# Designing a minibinder for a bacterial DUF4258 protein

The target was a bacterial DUF4258 domain-containing protein.

Target sequence: MENVKYELSQHALIRLQERKVESAWLEQVITQPEKTEPDPDDPALEHRLAAIAERGYRVLRVVCDPRATPLKIITVHFDRSVKGKL

Starting binder sequence: MSVISRREFRRLARAARRSGISEADQELLYAVEDFLYMREGIMPRPSRAERRQYRLDLRQLRRLRRRVAA

In silico complex, binder last:
Amino acid sequence: MENVKYELSQHALIRLQERKVESAWLEQVITQPEKTEPDPDDPALEHRLAAIAERGYRVLRVVCDPRATPLKIITVHFDRSVKGKL
Amino acid sequence: MSVISRREFRRLARAARRSGISEADQELLYAVEDFLYMREGIMPRPSRAERRQYRLDLRQLRRLRRRVAA
């Protein structure tokens, strides 16, 4: 297994803890996204999406800044609008 | 379309959690909360698809409110 480097914003850290998002799921999405899109307001930010098998294939959307080293995670959420449509 | 205020949402969420809710209901509460954050500018703005899903989520939230009030 590769060592995945990333840094969480304070907001993202709190959300991961509150929503019980496992680091393995986050790492899956950022390293193996099924879909990537630019942010509609800041095109330098990316949205990375993948379905999480352990959560019934619900789609985790990760908003990140790929210009940062290590990759900066801005926020995450499960996006119900795209379940089953990746 | 209908919108729930942050204050109304917080009251409902607290009442629902006290009554014991299903995993599906908890996911619904999180989805509505996320949309409120998006509307407030705390999270990236919602897509057109996310706005459509929110309308469906609000209908389900009203059903949850009725169950909690019963």

All structures here were predicted, and every binding outcome was inferred from them rather than measured.

## Trial 1: A15R

The mutation A15R, in the binder's first helix, left predicted affinity about the same. Neither alanine nor the much longer arginine made lasting contact with the target, so the starting sequence remained the working design.

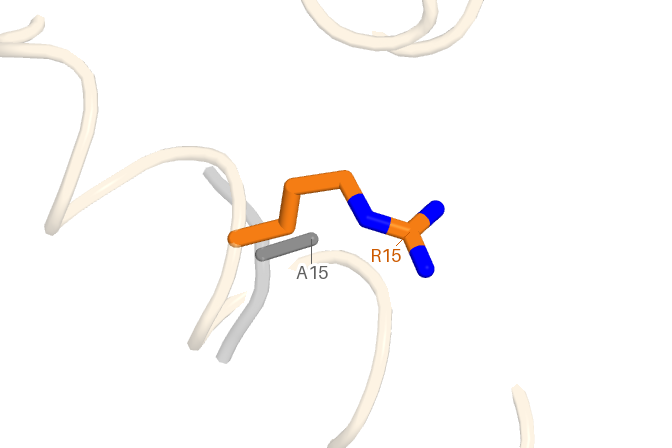
A15R, with the old side chain in gray and the new one in orange; target residues, blue in these close-ups, are too distant to appear here. Here and below, any dashes link polar atoms that lie close in one sampled model; only those that persist from model to model count as bonds in the text.

## Trial 2: E27H

With E27H in the second helix, predicted affinity fell sharply. The glutamate had rested against target R58 and formed a salt bridge with it, whereas the histidine variant could not be placed reliably. Histidine is mostly uncharged at neutral pH, so it was probably a poor replacement for an acid facing arginine.

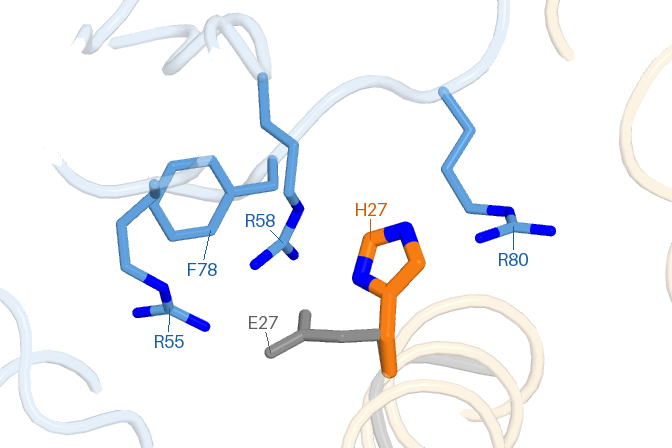
E27H laid onto the earlier design's pose, with target R55, R58, F78 and R80.

## Trial 3: E27L, M38I, A49V

Together, E27L, M38I and A49V were predicted to destabilize the complex severely. E27 had paired with target R58, M38 had leaned on target H77, and A49 had only grazed target S81. No dependable binding arrangement remained. Losing the acid at position 27 is again a plausible cause, though the other mutations may have contributed.

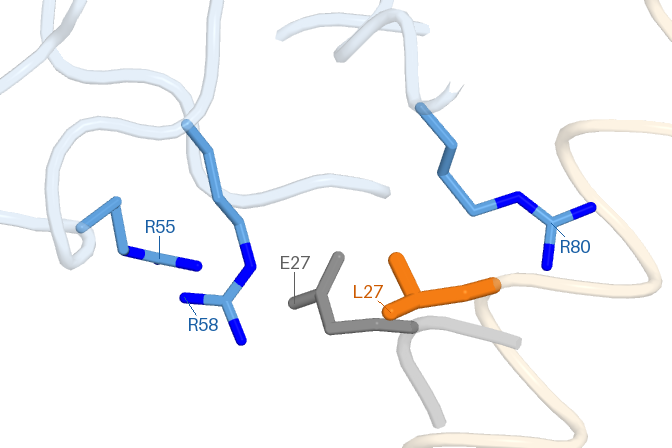
E27L, with target R55, R58 and R80.

## Trial 4: D57Y

Predicted affinity decreased steeply with D57Y in the third helix. The aspartate had lain against target R80 in a salt bridge. Tyrosine found no consistent partner, and the binder adopted a different pose, suggesting that the charge pair had helped orient it.

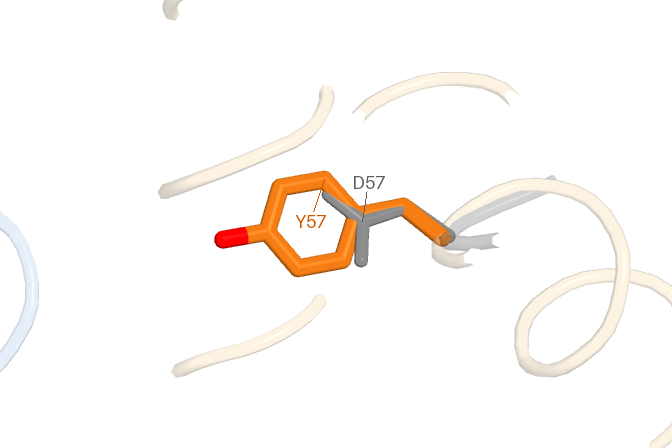
D57Y, with the old binder laid onto the new pose and no target residue near enough to draw.

## Trial 5: F9L, A49S, E50N

Combining F9L, A49S and E50N made little difference to predicted affinity. Position 9 stayed off the interface, and position 49 still just brushed target S81. E50 had hydrogen-bonded to target H77 while sitting against the like-charged target D79; asparagine instead hydrogen-bonded to target D79 and S81. The gains and losses may have cancelled, and the mutations were not kept.

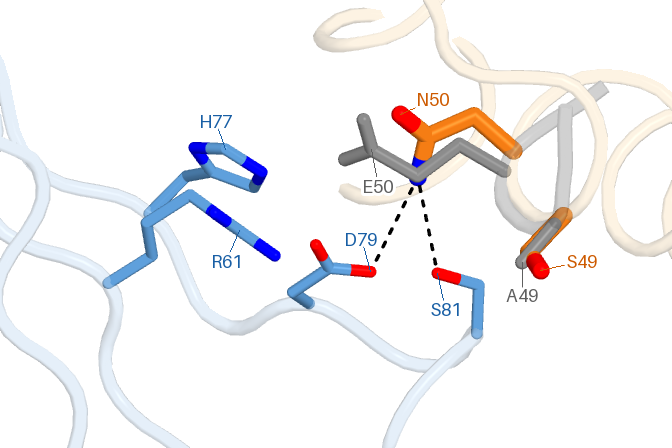
E50N and A49S, with target R61, H77, D79 and S81.

## Trial 6: R45Y

R45Y, in the loop between the second and third helices, was predicted to destabilize the complex. Arginine had lain along target P40 and D41, forming a salt bridge with the latter. Tyrosine scarcely reached that aspartate and had no positive charge to offer it, which probably explains the loss.

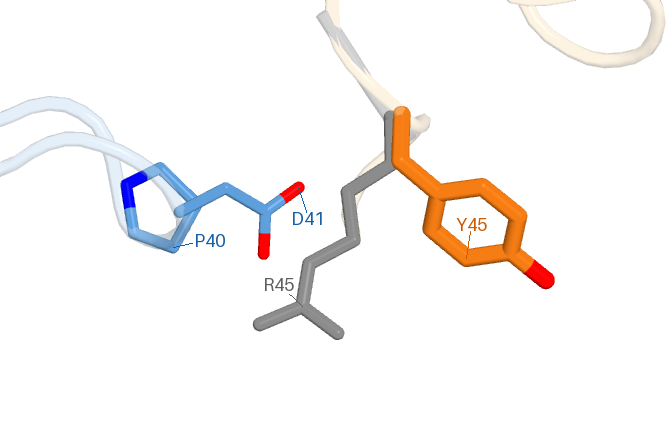
R45Y, with target P40 and D41.

## Trial 7: E27Y, Y30H, D57E

The set E27Y, Y30H and D57E brought a large fall in predicted affinity, and the binder's placement became uncertain. E27 and D57 had formed salt bridges with target R58 and R80, respectively. Y30 had rested on target R19 and hydrogen-bonded to the backbone of target E18. With all three altered, no single mutation can take the blame.

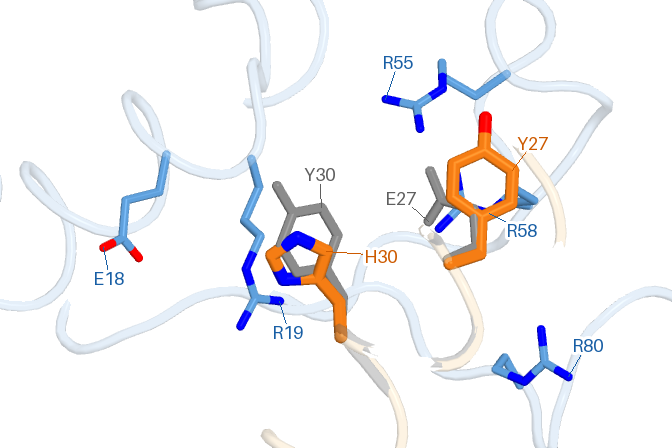
E27Y and Y30H laid onto the earlier design's pose, with target E18, R19, R55, R58 and R80.

## Trial 8: E50G, Q53K, D57E

When the third helix received E50G, Q53K and D57E, predicted affinity fell a long way. The original residues had contacted target H77, D79, R80 and S81, but the variant had no convincing docked position. Glycine may have loosened the helix, lysine may have repelled target R80, or glutamate may have been too long for the old salt bridge.

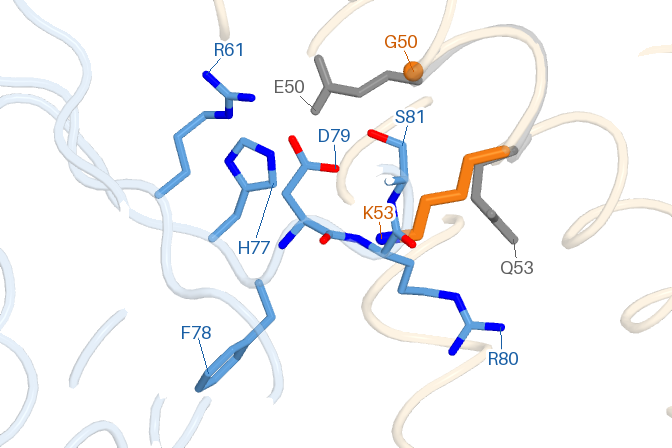
E50G and Q53K laid onto the earlier design's pose, with target residues including H77, D79, R80 and S81.

## Trial 9: F9Y, M43L, E50D

F9Y, M43L and E50D were predicted to destabilize the complex greatly. F9 had been off the interface, loop residue M43 had nestled against target R15 and H77, and E50 had hydrogen-bonded to that same histidine. Leucine and aspartate keep similar chemistry with less reach, which might matter here, but the variant's pose was too uncertain to tell.

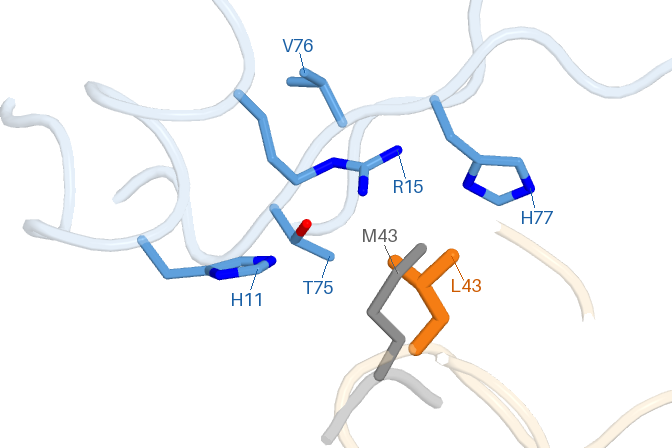
M43L, with target H11, R15, T75, V76 and H77.

## Trial 10: Q53Y

Predicted affinity rose with Q53Y in the third helix. Tyrosine touched target R80 and S81 just as glutamine had, perhaps offering them a broader surface. Elsewhere, binder Y30 gained a backbone hydrogen bond with target R19, and binder Y37 settled against target H11, although E27 lost its close packing with target R58. This variant became the working design.

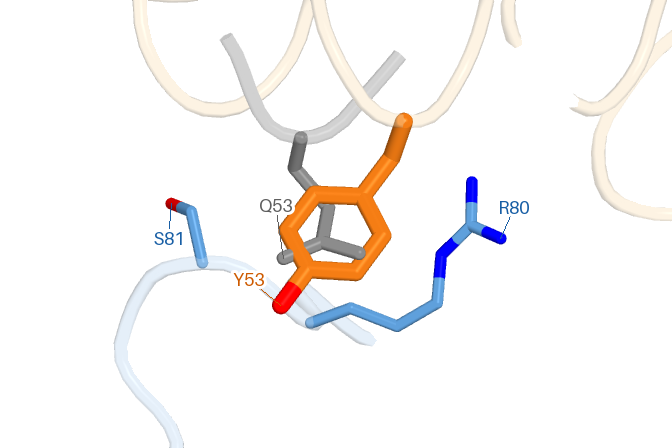
Q53Y, with target R80 and S81.

## Trial 11: Y30D, Y37D, L58R

Adding Y30D, Y37D and L58R made predicted affinity decrease sharply. In the second helix, Y30 had engaged target E18 and R19, and Y37 had met target H11; L58, in the third, had no regular partner. The variant could not be positioned with confidence, so its contacts offer no explanation.

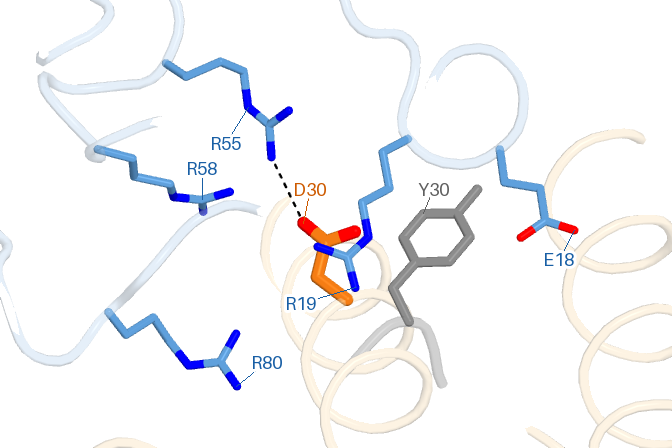
Y30D, with target E18, R19, R55, R58 and R80.

## Trial 12: Y37D, E50Q, Y53Q

With Y37D, E50Q and the reversion Y53Q, predicted affinity increased. Where tyrosine had simply rested on target H11, D37 hydrogen-bonded to it and formed a salt bridge with target R15. Q50 gave up the hydrogen bond to target H77 but made one to target D79, replacing a pairing of like charges. Q53 kept the contacts with target R80 and S81.

Binder E27 also regained its packing against target R58. Better charge matching is a likely reason for the gain, though no mutation was isolated. All three entered the working design.

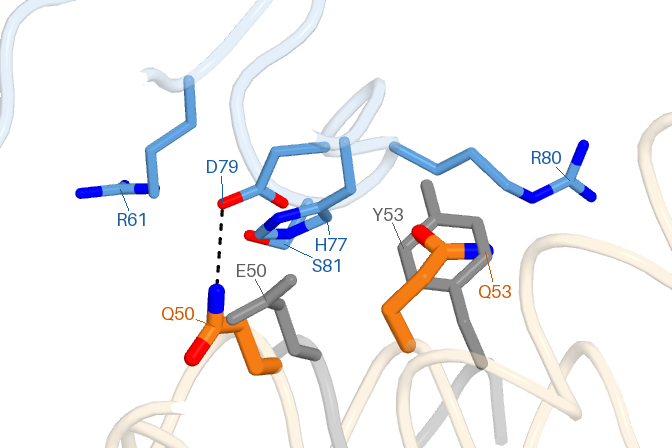
E50Q and Y53Q, with target R61, H77, D79, R80 and S81.

## Trial 13: Y30D, R48A, L58R

Y30D, R48A and L58R were predicted to stabilize the complex, and all were carried forward. D30 lost tyrosine's hydrogen bond to the backbone of target E18, but stayed against target R19 and added a salt bridge and a backbone hydrogen bond there. Positions 48 and 58 had no persistent contacts before or after.

The new charge pair is the most visible explanation. Yet Y30D, Y37D and L58R, now all present, had fared badly in trial 11. Their effect apparently depended on the residues at positions 48, 50 or 53.

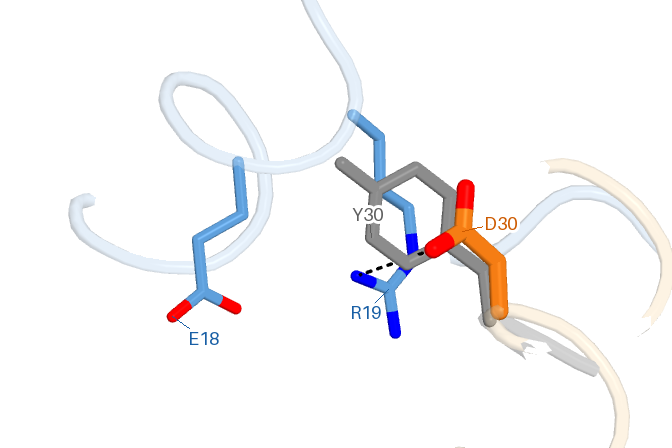
Y30D, with target E18 and R19.

## Trial 14: A15R, A31D, R39P

Predicted affinity fell steeply with A15R, A31D and R39P. A31 had touched target R80, and aspartate added salt bridges to target R58 and R80, while positions 15 and 39 stayed out of contact. However, target H11 lost its hydrogen bond with binder D37 and its packing with M43. Proline may have distorted the second helix, or position 31 may need to be small; extra salt bridges were not enough.

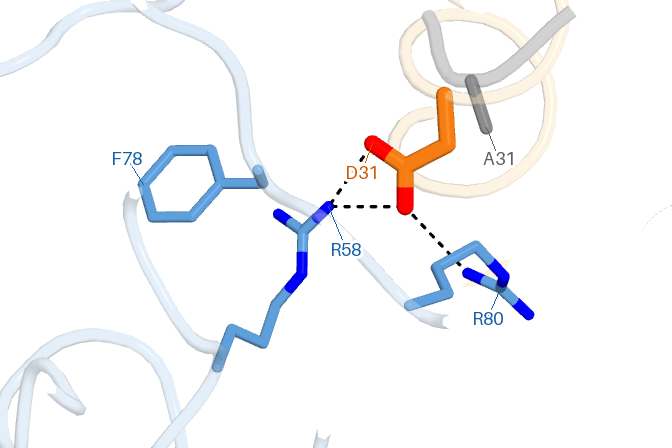
A31D, with target R58, F78 and R80.

## Trial 15: D30Q, R45Q, D57N

The combination D30Q, R45Q and D57N decreased predicted affinity. Each mutation replaced a salt-bridging residue with a neutral amide. Q30 still lay against target R19, Q45 hardly met target D41, and N57 held target R80 by a hydrogen bond. These neutral contacts seem to have been worth less, collectively, than the charge pairs.

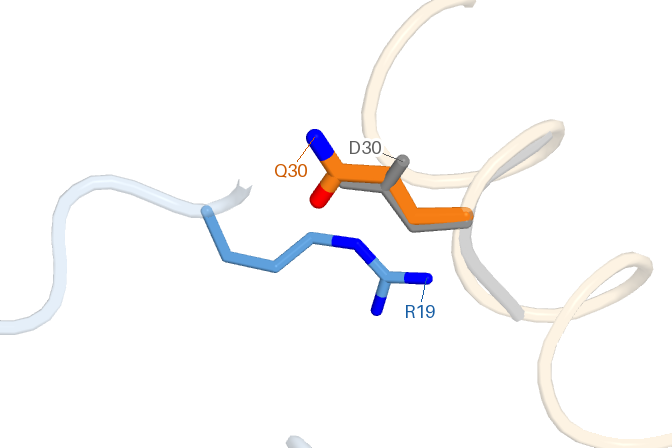
D30Q, with target R19.

## Trial 16: D25E, D34N, R51V

Predicted affinity held roughly steady with D25E, D34N and R51V. Positions 25 and 51 lay outside the interface. N34 exchanged salt bridges with target R15 and R19 for a hydrogen bond to the latter, and still touched target H77. Neighboring binder acids may have been enough to satisfy both arginines. The working design stayed as it was.

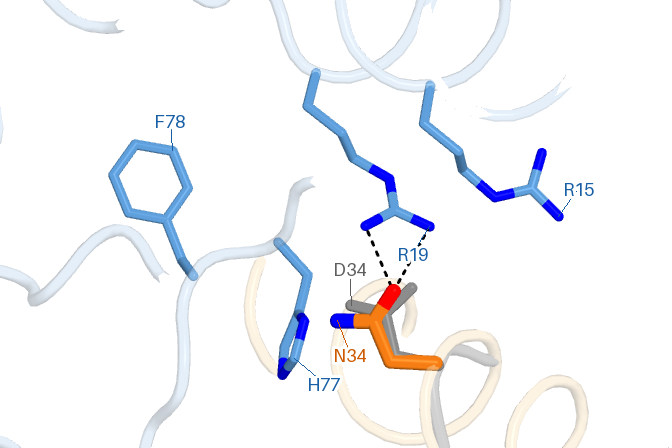
D34N, with target R15, R19, H77 and F78.

## Trial 17: E23F, E27W, D37L

E23F, E27W and D37L, all in the second helix, were predicted to destabilize the complex strongly. Position 23 remained peripheral. W27 spread across target R58, R80 and K83 but lacked glutamate's salt bridge. L37 touched target R15 without the former charge pair or the hydrogen bond to target H11. The result fits earlier hints that bulk cannot replace charge at position 27.

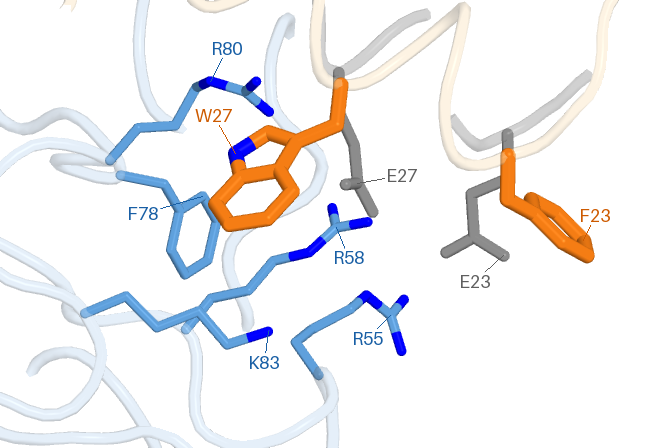
E27W and E23F, with target R55, R58, F78, R80 and K83.

## Trial 18: D37L, R51V, L56R

After D37L, R51V and L56R, predicted affinity was essentially unchanged, and the working design was retained. Positions 51 and 56 made no lasting contacts. L37 only skimmed target R15, and target H11 lost its contacts with binder residues 37, 42 and 43. The contacts do not explain this tolerance, but it points toward E27W or E23F as the problem in trial 17.

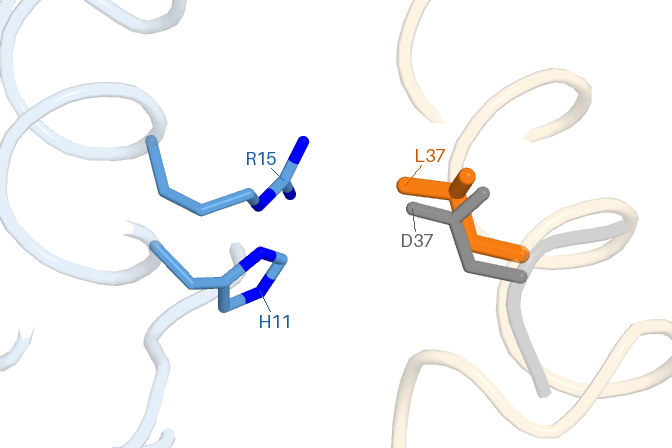
D37L, with target H11 and R15.

## Trial 19: E27M, E33A, R45K

With E27M, E33A and R45K, predicted affinity fell. M27 stayed against target R58 without a salt bridge, and A33 lost glutamate's bridge to target R19. K45 kept the positive charge yet made only glancing contact with target D41, suggesting that arginine's reach or shape matters. Any of these losses could have contributed.

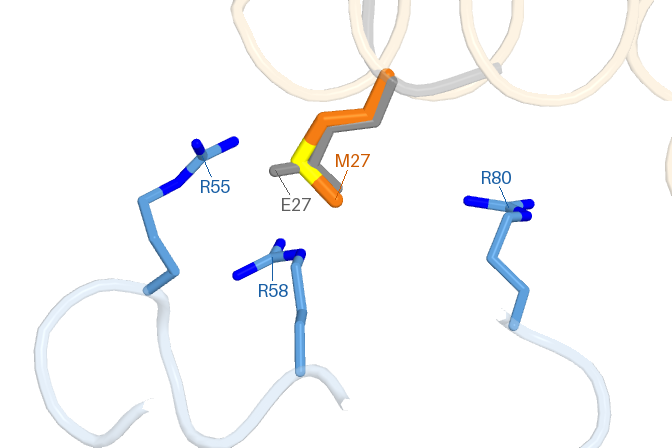
E27M, with target R55, R58 and R80.

## The final design

The working design from trial 13 was the best overall, with a confidently modelled interface and much higher predicted affinity than the start. It carried Y30D, Y37D, R48A, E50Q and L58R.

Final binder sequence: MSVISRREFRRLARAARRSGISEADQELLDAVEDFLDMREGIMPRPSAAQRRQYRLDRRQLRRLRRRVAA

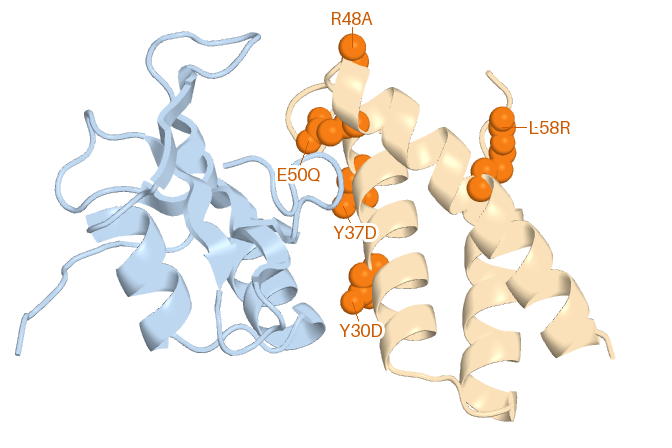
The final complex, with the target in pale blue, the binder in pale orange and side chains that differ from the start as orange spheres.

## What this target wants from a binder

The predictions favor acids facing the target's arginines. The clearest cases are binder E27 against target R58 and binder D57 against target R80: every variant that changed either lost predicted affinity. Binder D30, E33, D34 and D37 form an acidic stripe along target R15 and R19, with some tolerance for neutral residues at 34 or 37.

Near the target's acids, the favored residues are arginine at binder position 45, for target D41, and a neutral hydrogen-bonding glutamine at 50, for target D79. Nonpolar binder residues complete the modelled fit, with A31 against target R80, M38, I42 and M43 around target H11 and H77, and P44 against target D39, H47 and V63, although none was tested alone. Binder position 53 accepted glutamine or tyrosine.

The predictions argue against trading the salt bridges at 27, 45 and 57 for bulk and, less directly, against glycine or proline in the contacting helices. They also favor judging mutations in context, since the same substitutions lowered predicted affinity in one background and belonged to the best design in another.